# Varying a nanobody against a fibronectin type III domain protein

The target is a fibronectin type III domain-containing protein from Lactobacillales.

Target sequence: MLHPAKPQNVTGVINGDGSVTINWDKVEGALAYLTHYGDANQGAPSELKYMGYSETNSWTLAAENVPELQTGDFIIVTVQTYNIKAPSDIATEVEKAAYLHDGPFTGSAWSTAVTLTKE

Starting nanobody, numbered sequentially rather than by an antibody scheme: QVQLVETGGGLVQPGGSLRLSCTASGFKVRYAKMYWVRQAPGKGLEWLSEIIPGLDITSYADSVKGRFTISRDNAKNTLYLQMNSLQPDDTAVYFCAKSVFPGIGHPYDYDYWGQGTQVTVSS

All structures and binding outcomes here are computed predictions, not measurements.

## 1. S99K

The first mutation puts lysine in place of S99, a serine in the nanobody's CDR3 loop with no steady target contact. The S99K variant shows improved predicted binding and becomes the current lead.

K99 only grazes target D102. A positive charge near that aspartate may help, though so light a contact leaves the reason uncertain.

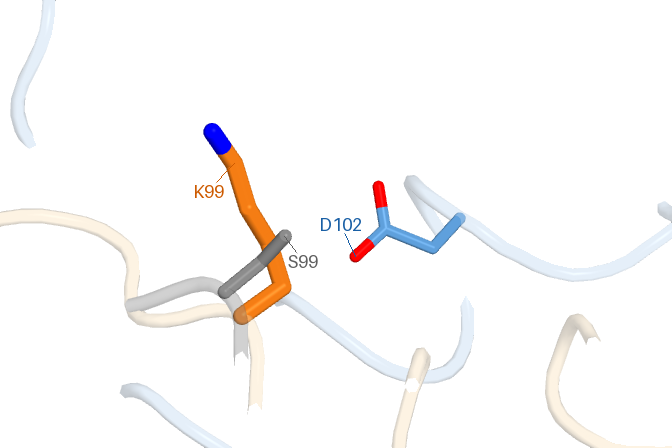
S99K beside target D102, with the old side chain in gray, the new one in orange and the target in blue. In every panel, a dashed line is a polar contact in that particular model; the text counts only contacts that most of the models share.

## 2. P53I

P53, in CDR2, rests against target Y99, D102 and G103, where a helix runs into a loop. With isoleucine here, affinity is estimated to be far lower than the current lead's.

The variant cannot be placed reliably on the target. Proline's compact ring probably suits this spot and holds CDR2 in shape, which a branched isoleucine would do less well.

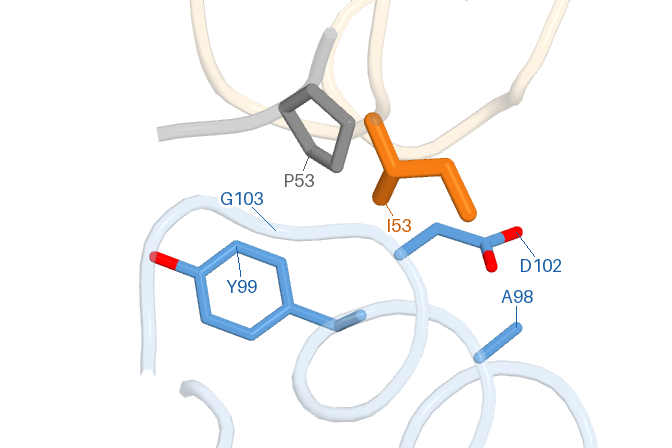
P53I with target A98, Y99, D102 and G103.

## 3. L55A and G105L

L55 in CDR2 lies against target P104, while G105 in CDR3 brushes target N65. The predicted outcome of L55A with G105L is a large gain in binding, and both join the current lead.

A55 keeps the contact with P104, and L105 meets E64 in a target helix. The neighboring binder residue I104 leaves target L61 and picks up Y50 and P67. Better CDR3 packing is plausible, as is a benefit from less bulk at 55, but the two effects cannot be separated.

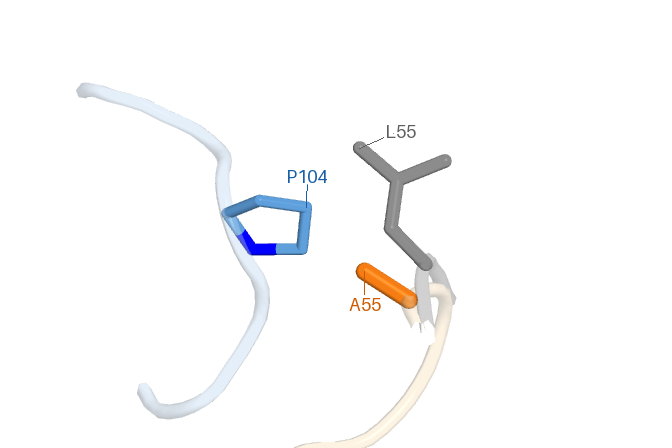
L55A beside target P104.

## 4. R30Y and P53K

R30 in CDR1 lightly touches target D89 and Y99, and P53 sits on target Y99, D102 and G103. The variant carrying R30Y and P53K is predicted to engage the target far less strongly than the current lead.

No dependable binding arrangement emerges. Since replacing P53 alone is already costly, the long, charged lysine is the likelier cause, although the tyrosine may contribute.

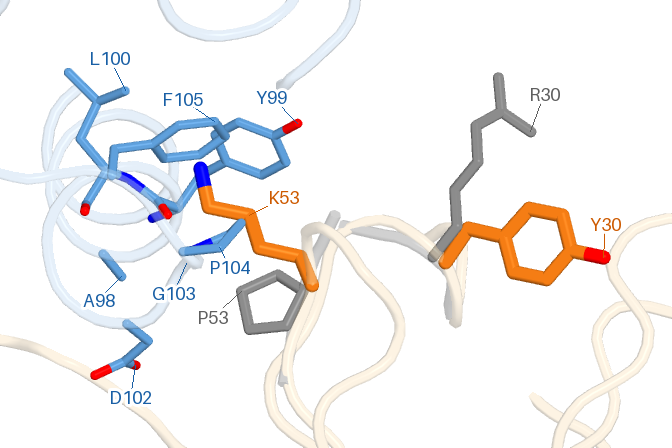
P53K and R30Y laid onto the earlier design's pose, near target Y99, D102, G103 and P104.

## 5. Y31M and G103Y

Y31 in CDR1 nestles among target P87, D89, I90 and Y99 and hydrogen-bonds to D89. The binder's G103 just reaches target Y50. Together, Y31M and G103Y show sharply reduced binding in the prediction.

The modelled complex is too uncertain to read. Methionine lacks tyrosine's ring and hydroxyl, and a large ring replacing glycine could crowd CDR3. Either could explain the loss.

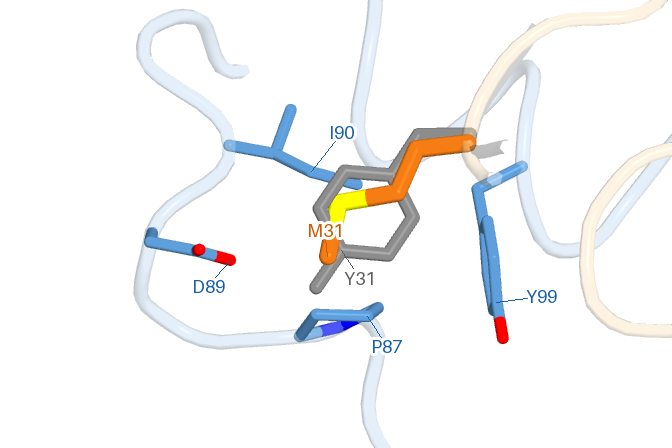
Y31M with target P87, D89, I90 and Y99.

## 6. I52F

I52 in CDR2 leans on the target loop at G103 and P104. The I52F variant's affinity is estimated to be far below that of the current lead.

The nanobody has no clear placement. Phenylalanine is hydrophobic like isoleucine, so the likely problem is shape: its larger, rigid ring may not fit against this loop.

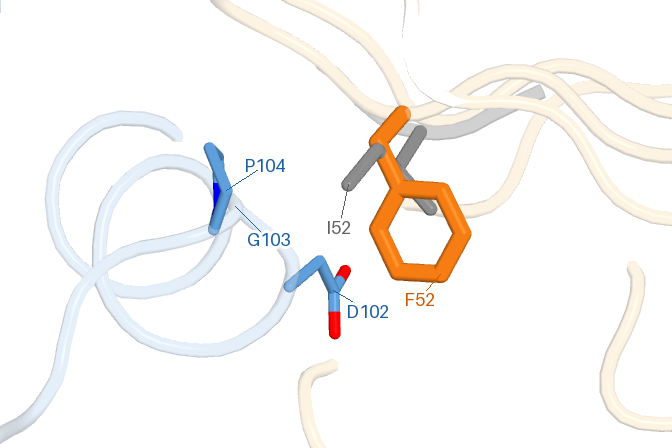
I52F with target D102, G103 and P104.

## 7. Y31D

Aspartate replaces the binder's Y31, which contacts target P87, I90 and Y99 and hydrogen-bonds to D89. The computed outcome of Y31D is a large loss of binding.

There are no trustworthy new contacts to inspect, but this single mutation shows that the prediction is sensitive to position 31. Aspartate probably gives up the ring's packing while bringing a negative charge toward target D89.

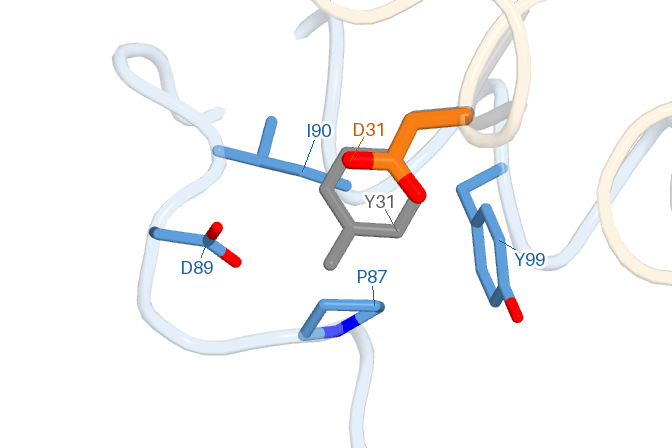
Y31D laid onto the earlier design's pose, with target P87, D89, I90 and Y99.

## 8. I52K and F101L

I52 touches target G103 and P104, while F101 in CDR3 spans target M51 on a strand and A98, H101 and D102 on a helix. With I52K and F101L, the nanobody is expected to engage the target much less strongly than the current lead.

K52 trades its packing for a hydrogen bond to the backbone of target D102. L101 keeps the phenylalanine's partners except D102. Elsewhere, binder R30 gains a salt bridge to target D89, and binder I57 and P107 meet target P104 and Y50 respectively, but binder I104 loses target Y50 and P67. The added contacts apparently cannot make up for the lost packing.

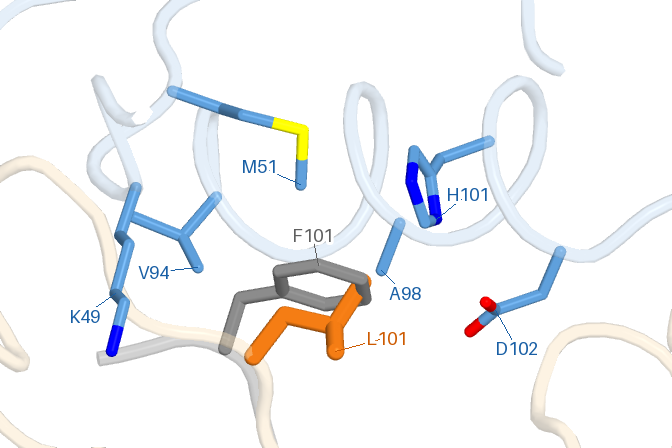
F101L with target K49, M51, V94, A98, H101 and D102.

## 9. I52N and P102I

Asparagine replaces I52 beside target G103 and P104, and isoleucine replaces CDR3's P102, which rests on target K49 and Y50. This variant shows greatly reduced predicted binding.

Its position on the target is unresolved. A polar side chain may suit position 52 poorly, and losing proline may loosen CDR3, but the pair does not reveal which matters more.

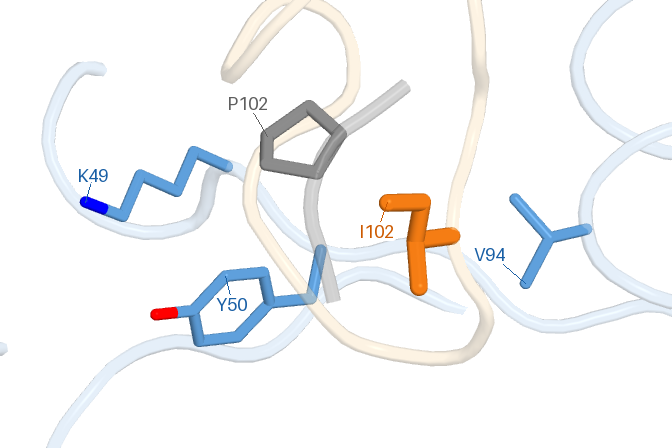
P102I laid onto the earlier design's pose, with target K49, Y50 and V94.

## 10. R30I and G103S

Binder R30 skims target D89 and Y99, and binder G103 skims target Y50. With R30I and G103S, affinity is estimated to be higher than the current lead's, so both mutations are carried forward.

I30 retains a faint contact with Y99, as does S103 with Y50. These contacts do not explain the gain, and neither mutation can take the credit alone.

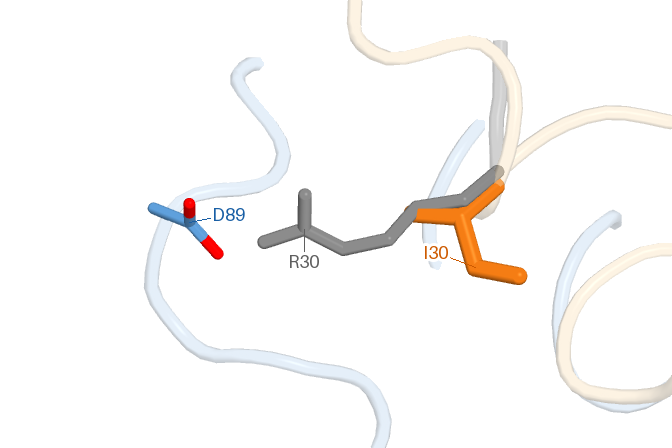
R30I near target D89.

## 11. I52S

Small, polar serine replaces the binder's I52 against target G103 and P104. The predicted outcome of I52S is a loss of binding.

S52 makes only glancing contact with target D102 and P104, and is probably too short to fill the space. Alongside I52F, this suggests that the site prefers a medium-sized nonpolar side chain.

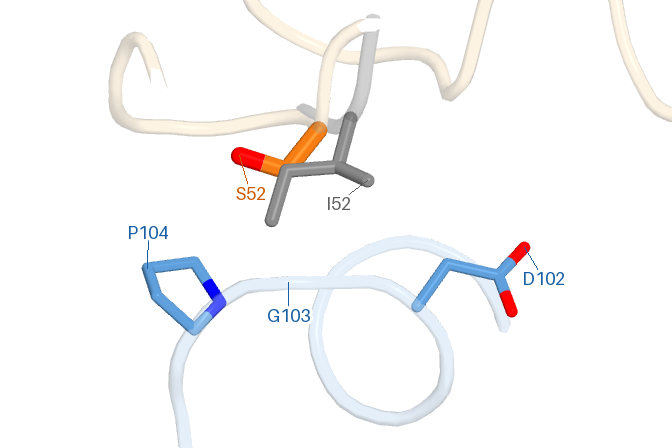
I52S with target D102, G103 and P104.

## 12. I52S and P53I

Between them, binder I52 and P53 cover target Y99, D102, G103 and P104. The variant combining I52S and P53I is modelled as engaging the target far less strongly than the current lead.

S52 has no steady contact, and binder P102 loses target K49. I53 reaches the same residues as the proline did, yet each mutation is unfavorable alone. Touching the same partners evidently need not mean fitting them equally well.

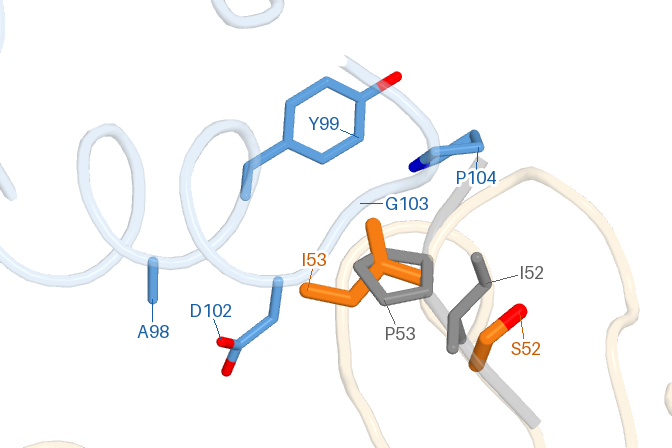
P53I and I52S with target A98, Y99, D102, G103 and P104.

## 13. K99R and F101L

Binder K99 grazes target D102, and F101 presses against target M51, A98, H101 and D102. The variant with K99R and F101L shows essentially unchanged predicted binding, and the current lead stays.

R99 now lies against D102 and forms a salt bridge with it. L101 keeps target M51 and A98 but exchanges H101 and D102 for V94 and A97. The salt bridge may offset a cost of losing the ring, or both mutations may be nearly neutral.

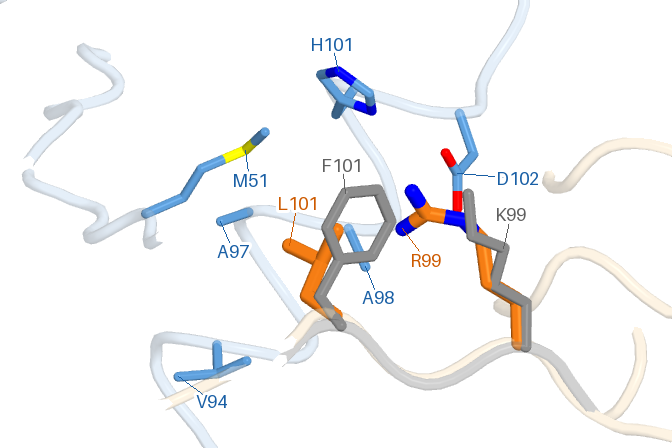
F101L and K99R with target M51, V94, A97, A98, H101 and D102.

## 14. Y31W and A55V

Two binder side chains grow: Y31, set among target P87, D89, I90 and Y99, and A55, next to target P104. With Y31W and A55V, estimated affinity is far lower than the current lead's.

W31 still hydrogen-bonds to D89 but packs against only the other three residues. V55 stays on P104, while binder P53 loses target G103. Extra bulk at either site may nudge CDR2 away, though these modest changes hardly account for so large a drop.

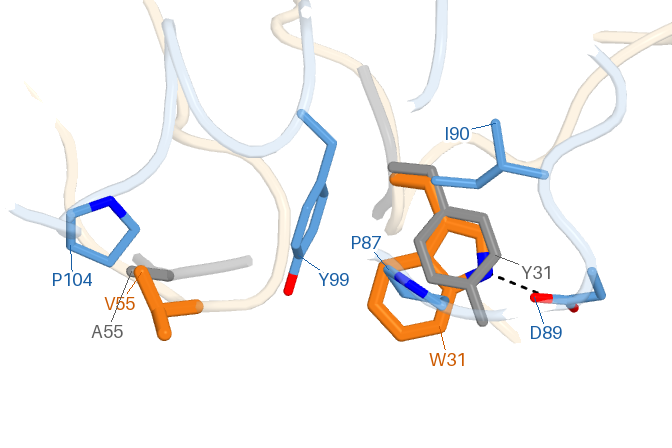
Y31W and A55V with target P87, D89, I90, Y99 and P104.

## 15. K33E

K33 in CDR1 lies against target D102, and glutamate reverses its charge. The computed outcome of K33E is a large loss of binding.

E33 sits close to the equally negative D102. Binder I52 also loses target P104, and binder P53 loses target G103. Charge repulsion likely unsettles the nearby CDR2 packing.

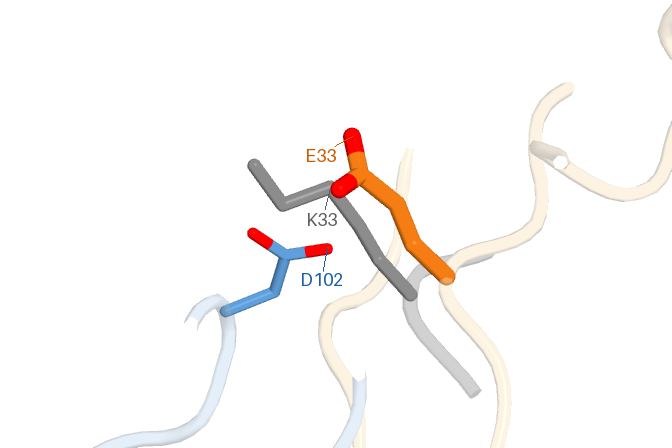
K33E beside target D102.

## 16. Y31S and P107S

Serine replaces both binder Y31, with its contacts to target P87, D89, I90 and Y99, and CDR3's P107, which brushes target K49 and Y50. The variant is predicted to engage the target much less strongly than the current lead.

No reliable complex emerges. Losing the tyrosine is the likelier cause, in line with Y31D, although P107S could also make CDR3 more flexible.

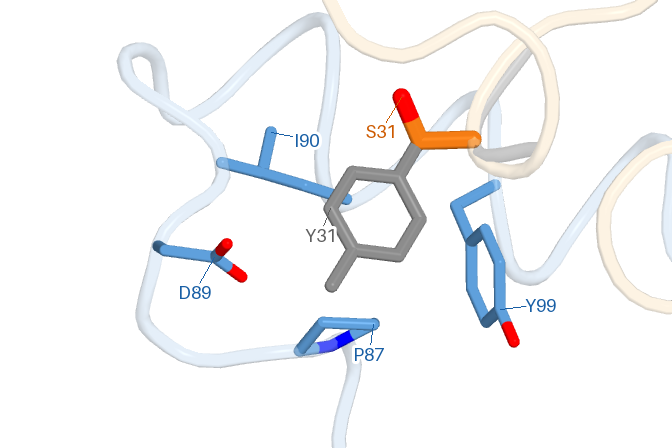
Y31S laid onto the earlier design's pose, with target P87, D89, I90 and Y99.

## What this target wants from a binder

The best design is variant 10, which carries R30I, L55A, S99K, G103S and G105L. It is predicted to bind far better than the start, and its interface is modelled with confidence.

Final sequence: QVQLVETGGGLVQPGGSLRLSCTASGFKVIYAKMYWVRQAPGKGLEWLSEIIPGADITSYADSVKGRFTISRDNAKNTLYLQMNSLQPDDTAVYFCAKKVFPSILHPYDYDYWGQGTQVTVSS

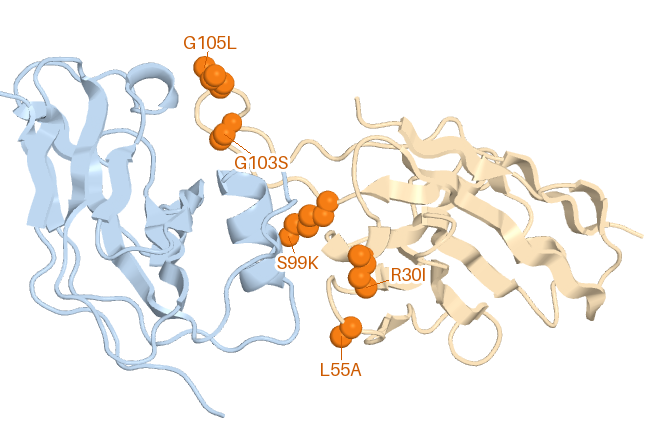
The whole final complex, with the target in pale blue, the binder in pale orange and side chains that differ from the start as orange spheres.

In CDR1, the predictions favor tyrosine at 31, offering a ring to target P87, I90 and Y99 and a hydrogen bond to D89. In CDR2, they favor isoleucine at 52 and proline at 53, fitted against the target's helix end and the loop at G103 and P104. A small alanine suffices at 55.

In CDR3, the favored design uses nonpolar side chains: F101 against target M51 and the nearby helix, P102 against target K49 and Y50, and I104 against target Y50, N65 and P67. Leucine at 101 is tolerated alongside R99.

Positive charge suits the target's acidic residues. Binder K28 and K98 form modelled salt bridges with target D89 and E95 respectively, while K33 and a basic residue at 99 face target D102. The predictions argue against negative charge at binder positions 31 and 33, a bulky ring or small polar residue at 52, and giving up the proline at 53.